Engineer: The target is a cytosolic fatty-acid binding proteins domain-containing protein from Cordycipitaceae: MSGVGGDPASPNTQASNKRFSSNHFGNIPNAISKKMQDVIIGKYRLSKTENFDAFLAEIGLGYIKRKLAQSTSPEITISRDGDRWTMVTSSALSTSQVSFVLGEDFAEDRQDGVSVTSRVTADENRSNTWTQTQKPGDGKDVTIVREFGDKELKVTSTVNGVTAHRVYVRV

The starting nanobody, numbered sequentially along its chain, is: EVQLVESGGGLVQPGGSLRLSCAASGGLSSSDALGWFRQAPGKEREFVAAISWFNGMTAYADSVKGRFTISADNSKNTAYLQMNSLKPEDTAVYYCAKIFNLKVSDWGQGTLVTVSS

Predicted starting complex, target first:
């Protein structure tokens, strides 16, 4: 007579299979995912800026709009719902919102009135770094690199070799 | 249409203070800001300060940071500009403005501020 006595299947076998079918890290699938989301999701306030007037002039903003934009201290709020990210940028003089899925093109209406095709990608080697491209169709492509840290968001924006740096602090 | 009425301009000595008021007759939306521009003779009209009507965020021109303070009283539909440590360079006609999305949609009539010894 043989009794039925089996331990349940190993949790590692089941977790190992799910490890590669989702964007969770292997044996600690949700903790590392939550840590990466905690680095990105949140609210950020502008702290430092460098060369932003030259960047805006190269984009083509007129003098008045450049002075208004530089007079603001915007806040960025980043949130996620499933695979869809939302960035809301708020200041005293304007509010804008973009919503996107990483790696997918989306239409963006910039505040200078130019409609662009944008795409945001995460760096394969540094998942806390996003690169956004804005393609307006006239050759003045903009590249925006966002480096998310525990306490800061560093933003580097480039058009036609003109580069601005902005640093936001997490609030 | 919103009508904007400024008051509080005048003559003041360098180092003095003035408080400007801008009363709005009509509704302001959650995306509106009230603010101030100024124009000295022979110069372009330039931004001074603004306050977002519902979230209270402020913006200031570099030339006035630390000296000017903008505030709002939503119950009176009024924005205030407290101007301290005034300099002769602050001499201008000050215009209240309603600002939406980096554009002025409405202007006030202007109030003259003269800073002179």
């Amino acid at each position: 007579m043989s009794g039925v006595g089996g331990d349940p299947a190993s949790p590692n076998t089941q977790a190992s299979n799910k490890r590669f079918s989702s964007n969770h890290f292997g044996n600690i699938p949700n903790a590392i995912s939550k840590k990466m989301q905690d680095v990105i999701i949140g609210k950020y306030r502008l702290s430092k800026t460098e060369n932003f007037d030259a960047f805006l002039a190269e984009i083509g903003l007129g003098y008045i709009k450049r002075k208004l934009a530089q007079s603001t201290s915007p806040e960025i709020t980043i949130s996620r719902d499933g695979d869809r990210w939302t960035m809301v940028t708020s200041s005293a003089l304007s509010t804008s919102q973009v919503s996107f899925v990483l790696g997918e093109d989306f239409a963006e209406d910039r505040q200078d009135g130019v409609s662009v095709t944008s795409r945001v990608t995460a760096d394969e080697n540094r998942s806390n770094t996003w690169t956004q491209t804005q393609k307006p169709g006239d050759g003045k492509d903009v590249t925006i690199v966002r480096e998310f840290g525990d306490k800061e968001l560093k933003v580097t924006s480039t058009v036609n070799g003109v580069t601005a740096h902005r640093v936001y602090v997490r609030v | 249409e919103v009508q904007l009425v400024e008051s509080g301009g005048g003559l003041v000595q360098p180092g003095g203070s003035l408080r400007l008021s801008c009363a709005a007759s009509g509704g302001l939306s959650s995306s509106d800001a009230l603010g101030w521009f100024r124009q000295a003779p022979g110069k372009e009209r330039e931004f001074v300060a603004a306050i977002s009507w519902f979230n209270g965020m402020t913006a200031y021109a570099d030339s006035v940071k630390g000296r000017f303070t903008i505030s709002a009283d939503n119950s009176k539909n009024t924005a205030y500009l407290q101007m301290n440590s005034l300099k002769p360079e602050d001499t201008a006609v000050y215009y209240c403005a309603k600002i939406f999305n980096l554009k002025v949609s409405d202007w006030g009539q202007g109030t003259l501020v003269t800073v002179s010894s």

Analyst: All structures and binding outcomes here are computed, and none is measured.

Engineer: Following A59Y and I99E, how does the binder compare with the starting design?

Analyst: It is predicted to bind worse, so the start remains the running best. In CDR2, Tyr59 trades target Thr72 for Lys67, Leu68 and Gln70. In CDR3, Glu99 leaves target Leu93 to hydrogen-bond with the backbone of residues 63 to 65. The nanobody sits differently, and its new bonds may not repay the lost hydrophobic contact.

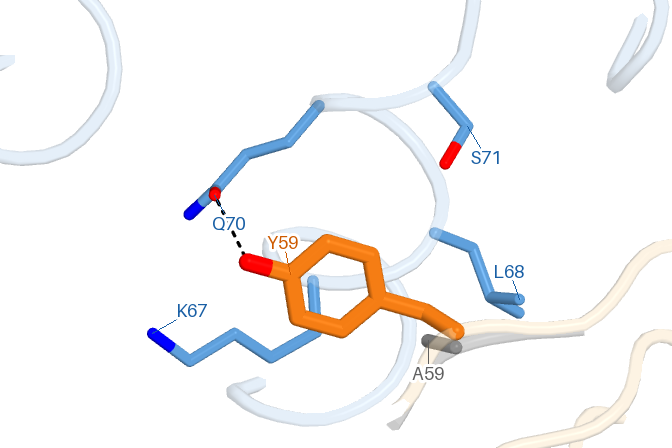
A59Y near target Lys67, Leu68 and Gln70, with the old binder overlaid on the new pose (old side chain gray, new orange, target blue). Each close-up shows one of several predicted models, with close polar atoms joined by dashes; the text counts only contacts that most of the models share.

Engineer: Would you keep or drop A50P with K103E?

Analyst: Keep it as the running best; predicted binding improves. Both old residues only graze the target. Now Pro50 in CDR2 rests against target Leu93, and Glu103 in CDR3 forms a salt bridge with target Lys65, plausibly replacing repulsion with attraction. Binder Ser52 and Asn55 also gain hydrogen bonds. Either replacement could be responsible.

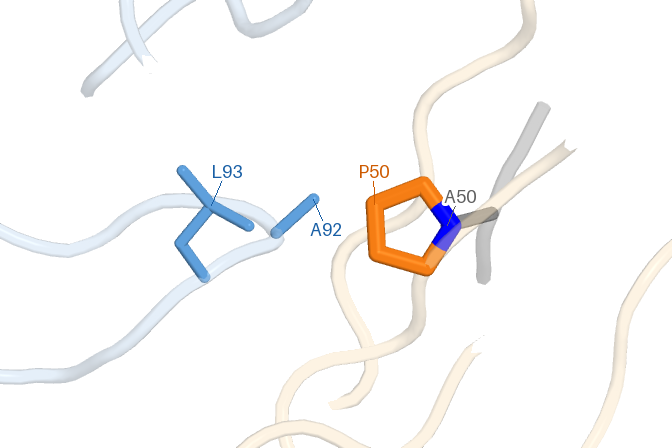
A50P beside target Ala92 and Leu93.

Engineer: Which way does binding move with S31G and A33F?

Analyst: Sharply downward, in the prediction. In CDR1, Ser31 skims the target and Ala33 lies against target Leu93. The candidate cannot be placed reliably, so crowding by phenylalanine is only a guess.

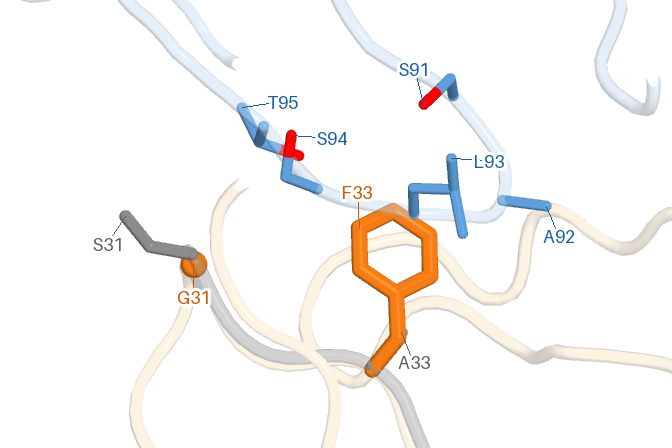
A33F and S31G overlaid on the earlier pose, near target Leu93 to Thr95.

Engineer: Are S31R and N101G likely to hurt the interaction?

Analyst: No, they are expected to help, and both carry forward. Binder position 31 stays peripheral. In CDR3, Gly101 gives up asparagine's contacts with target Asp112 and Gly113 for a backbone hydrogen bond to Leu93, while binder Leu102 gains one to target Gln111. Removing the side chain may let the loop settle closer.

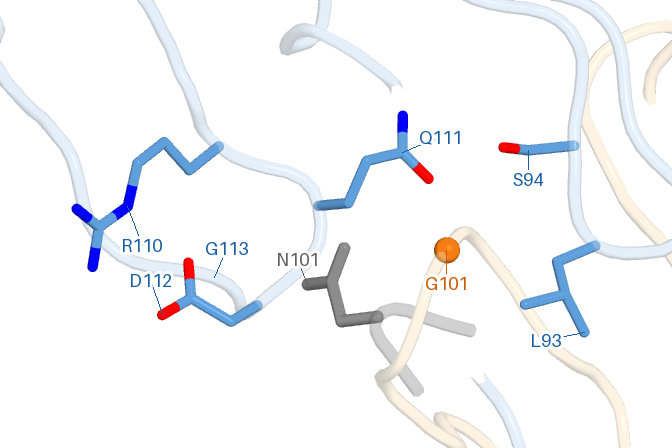
N101G near target Leu93, Gln111 and Asp112.

Engineer: How does M57Y with L102F compare with the running best?

Analyst: Its modelled binding is worse. In CDR2, Tyr57 keeps methionine's contacts and adds a hydrogen bond to target Glu75. Binder Phe102 exchanges target Lys65 and Leu68 for Leu61 and Leu93, while binder Ala59 loses target Ser71. These contacts don't clearly explain the decline.

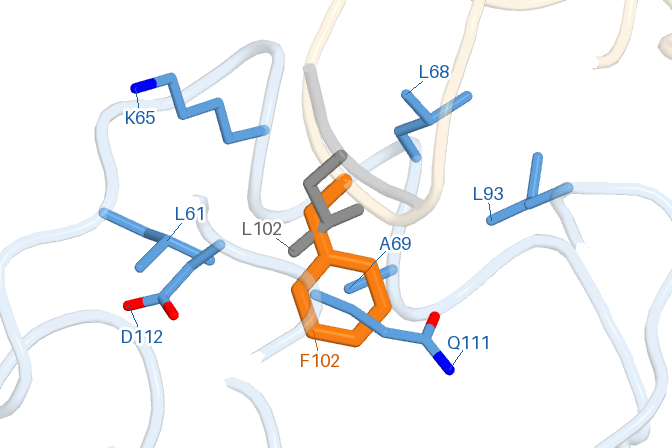
L102F among target Leu61, Leu68 and Leu93.

Engineer: Keep or drop S30H with T58L?

Analyst: Drop it; predicted binding suffers badly. Before and after, CDR1 position 30 has no lasting contact and CDR2 position 58 only brushes target Ala92, leaving the loss unexplained.

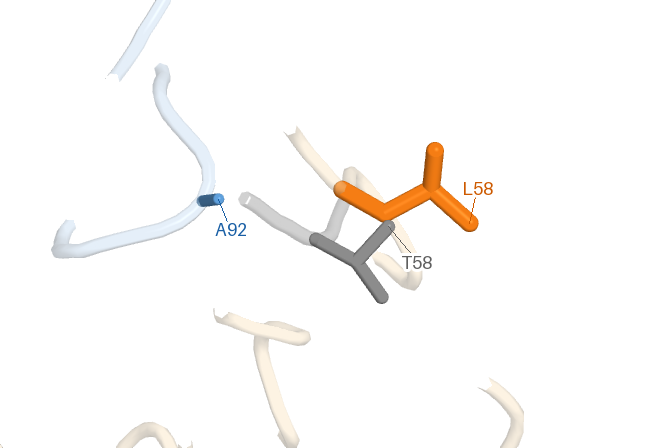
T58L near target Ala92.

Engineer: What direction does binding take with P50I and I51G?

Analyst: Downward, as computed. Ile50 meets target Ala92 instead of Leu93, and Gly51 loses isoleucine's faint contact with Ala92. The binder's framework Phe47 also leaves target Lys67 and Leu68. Removing proline while adding glycine may loosen the base of CDR2.

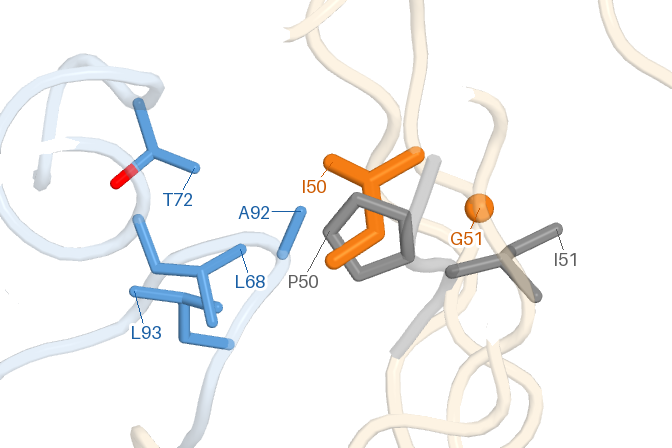
P50I and I51G near target Ala92 and Leu93.

Engineer: Is N55Q with L102F likely to hurt?

Analyst: No, it is predicted to help and becomes the running best. In CDR2, Gln55 loses asparagine's hydrogen bonds to target Ser91 and Thr95. Binder Phe102 leaves target Lys65 and Leu68 for Val4, Leu61 and Leu93, a hydrophobic group that plausibly suits a ring. Since L102F fares worse when introduced with M57Y, its context seems to matter.

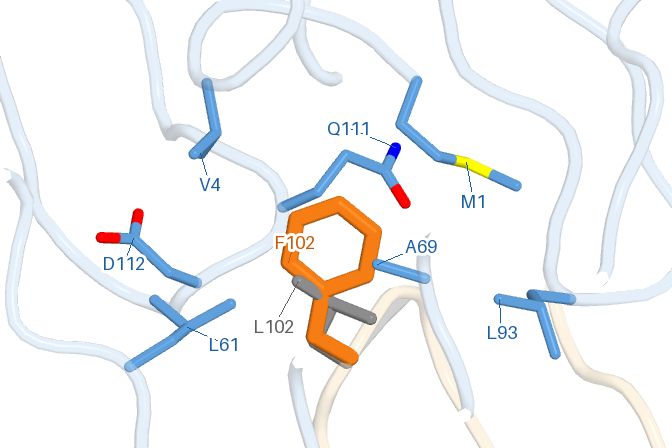
L102F among target Val4, Leu61 and Leu93.

Engineer: Following I51V and Q55K, how does the binder compare?

Analyst: It is predicted to bind far worse. Val51 loses a marginal contact with target Ala92, and Lys55, like glutamine, hardly reaches the target. The damage may be indirect: binder Arg31 loses a backbone bond to target Thr95, and binder Phe100 leaves target Ser94.

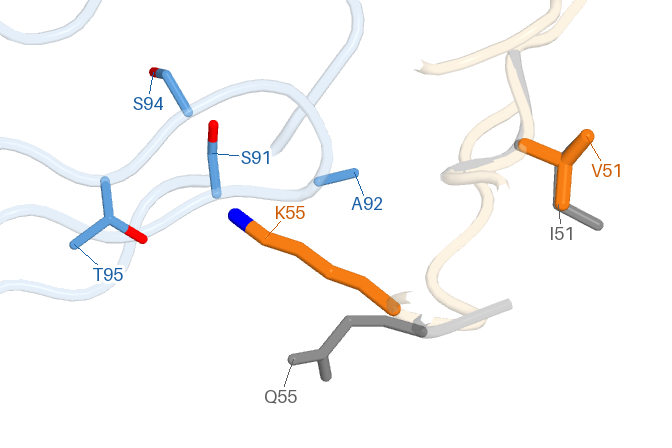
Q55K and I51V near target Ala92 and Thr95, with the old binder overlaid on the new pose.

Engineer: Would you keep G101N with F102L?

Analyst: Drop it; modelled binding falls steeply. Asn101 returns to target Asp112 and Gly113, and Leu102 loses target Val4, Leu61 and Leu93. The backbone bonds to target Leu93 and Gln111 both vanish, suggesting that this part of CDR3 is an anchor.

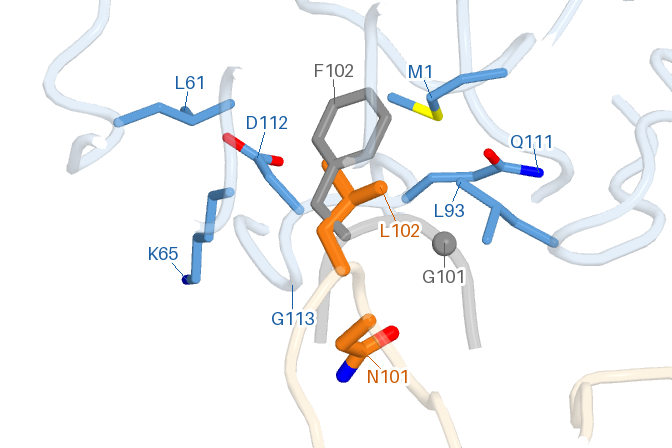
F102L and G101N near target Leu61, Leu93 and Gln111.

Engineer: Which way do S52A and A59L move binding?

Analyst: Far downward, by prediction. In CDR2, Ala52 still touches target Ala92 but loses the backbone bond to it, and Leu59 keeps target Ser71 but loses Thr72. Serine may support the loop's shape, or leucine may be too bulky.

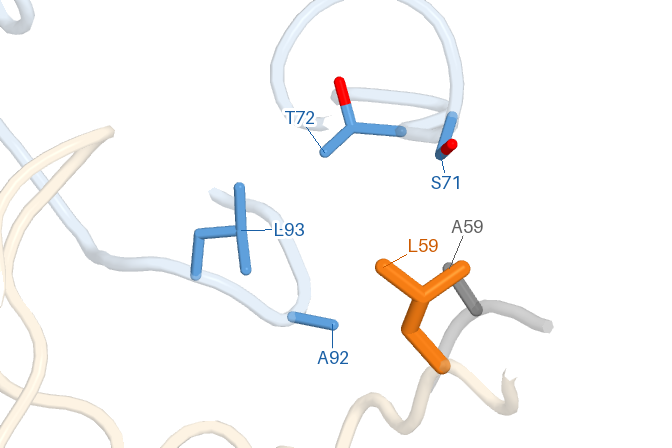
A59L beside target Ser71 and Thr72.

Engineer: Would R31H with F100L hurt the interaction?

Analyst: Yes, it is expected to. His31 retains the backbone bond to target Thr95 and adds another hydrogen bond there, but Leu100 scarcely reaches target Ser94, where phenylalanine rests. Losing the ring's broad surface may outweigh the gain.

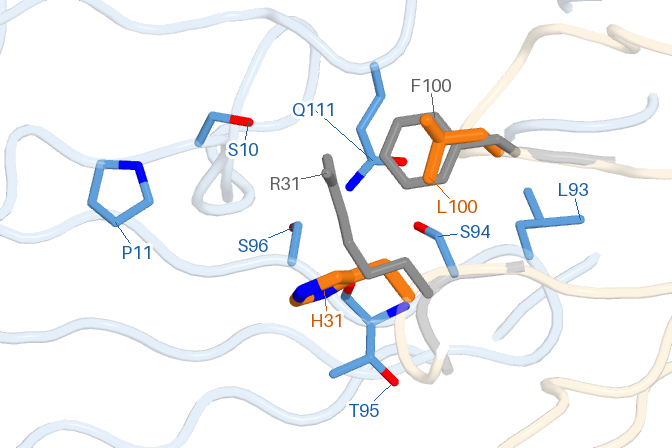
R31H and F100L near target Ser94 and Thr95.

Engineer: How does A33G with M57Y compare with the running best?

Analyst: It binds better in the model, and both replacements carry forward. Gly33 swaps alanine's packing against target Leu93 for a backbone bond, though binder Gly101 loses its own bond to that residue. Tyr57 hydrogen-bonds to target Glu75, and the binder's framework Phe37 and Arg45 reach target Ile64. Glycine may allow a closer approach, but neither replacement is tested alone.

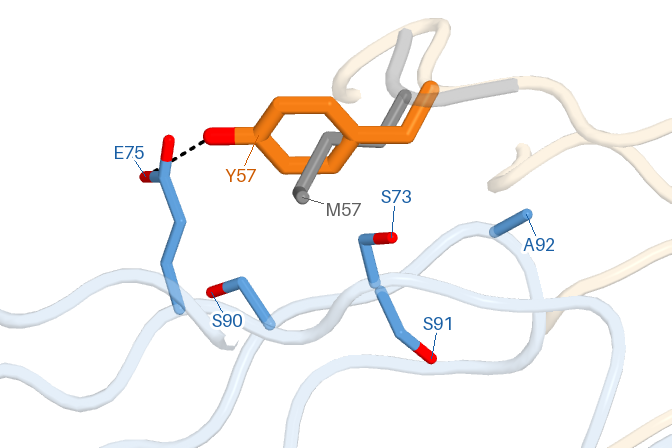
M57Y near target Glu75 and Ser90 to Ala92.

Engineer: Keep or drop G101S with F102W?

Analyst: Drop it; computed binding suffers greatly. Ser101 loses glycine's backbone hydrogen bond to target Ser94, and Trp102 loses target Met1 and the bond to Gln111. CDR1's backbone bonds disappear too. The extra bulk probably fits poorly.

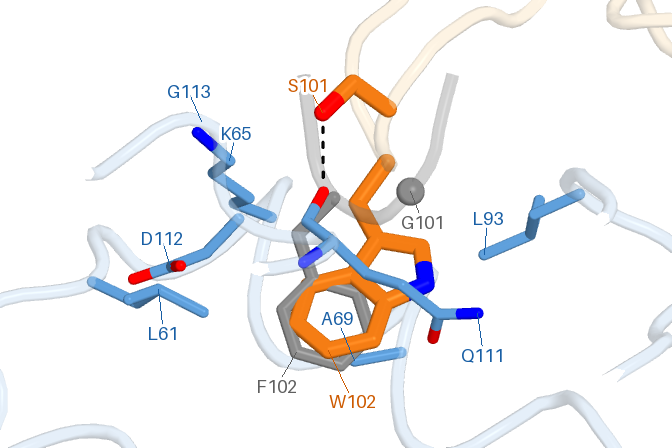
F102W and G101S near target Leu61, Leu93 and Gln111.

Engineer: What is the direction for I51L with A59L?

Analyst: Predicted binding deteriorates greatly. Leu51 loses a faint contact with target Ala92. Leu59 retains target Ser71 and Thr72, but the binder shifts, breaking CDR1's backbone bonds to target Leu93 and Thr95. Either replacement might disturb how CDR2 sits.

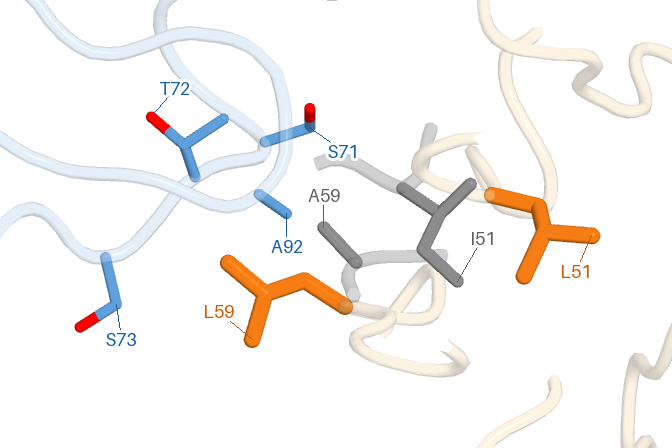
A59L and I51L near target Ser71, Thr72 and Ala92.

Engineer: Are P50A and F102L likely to hurt?

Analyst: Yes, weaker binding is predicted. Pro50 nestles against target Leu68, Ala92 and Leu93, whereas alanine only grazes the last two. Leu102 gains target Leu68 but loses Met1, Leu61 and Leu93. Both smaller residues probably bury less hydrophobic surface.

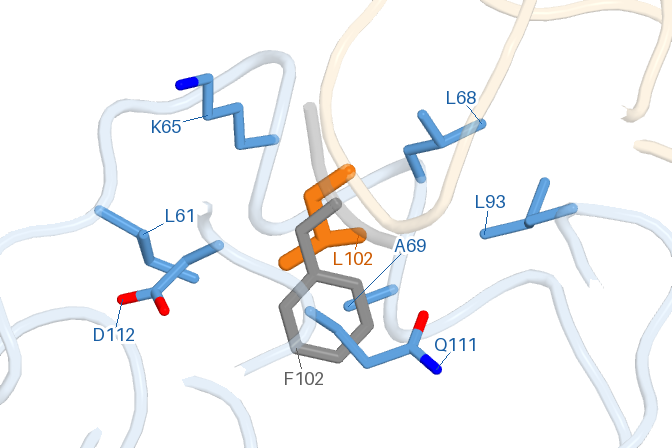
F102L among target Leu61, Leu68 and Leu93.

Engineer: Following P50K and I99H, how does the binder compare?

Analyst: Its predicted binding is far worse. Pro50 and Ile99 both contact target Leu68 and Leu93, a greasy patch unlikely to welcome charged or polar groups. That remains an inference, as no dependable binding arrangement emerges.

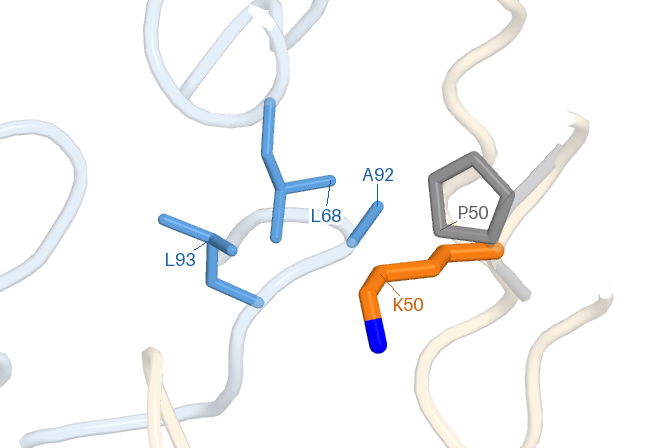
P50K near target Leu68, Ala92 and Leu93.

Engineer: Would you keep G101N with E103K?

Analyst: Drop it; expected binding falls sharply. In the running best, Gly101 bonds to target Ser94 and Glu103 lies against target Asp112 and Gly113. The candidate's placement is too uncertain to read, but added bulk and reversed charge may unsettle CDR3.

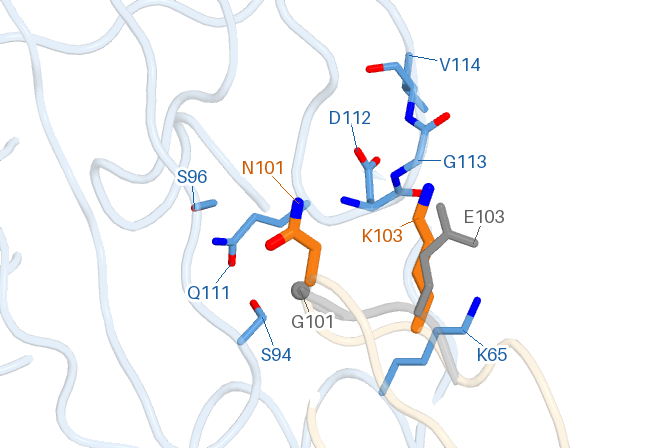
E103K and G101N overlaid on the earlier pose, near target Lys65, Ser94 and Asp112.

Engineer: Which design is best overall?

Analyst: The one carrying S31R, A33G, A50P, N55Q, M57Y, N101G, L102F and K103E. Its interface is confidently modelled, and it is predicted to bind far better than the start: EVQLVESGGGLVQPGGSLRLSCAASGGLSSRDGLGWFRQAPGKEREFVAPISWFQGYTAYADSVKGRFTISADNSKNTAYLQMNSLKPEDTAVYYCAKIFGFEVSDWGQGTLVTVSS

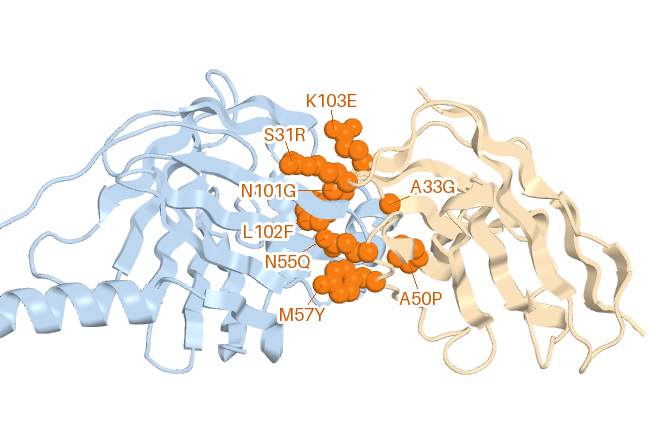
The final complex, with the target pale blue, the binder pale orange and side chains that differ from the start as orange spheres.

Engineer: What does this target want from a binder?

Analyst: The predictions favor backbone hydrogen bonds along target Ala92 to Thr95, made by binder Arg31, Gly33, Ser52 and Gly101, with the glycines apparently leaving room for a close fit. They favor hydrophobic cover, with binder Pro50 and Ile99 over target Leu68 and Leu93, binder Phe102 against target Leu61 and Leu93, and framework Phe37 and Phe47 along the target's helix. Binder Phe100 offers a ring to target Ser94, binder Tyr57 offers a hydrogen bond to target Glu75, and glutamate appears preferable to lysine at binder position 103.

Because the replacements come in pairs, individual rules are tentative. Still, the predictions argue against enlarging binder positions 33, 59 or 101, replacing Ile51, putting charged or polar side chains at 50 or 99, or exchanging Phe102 for leucine or tryptophan.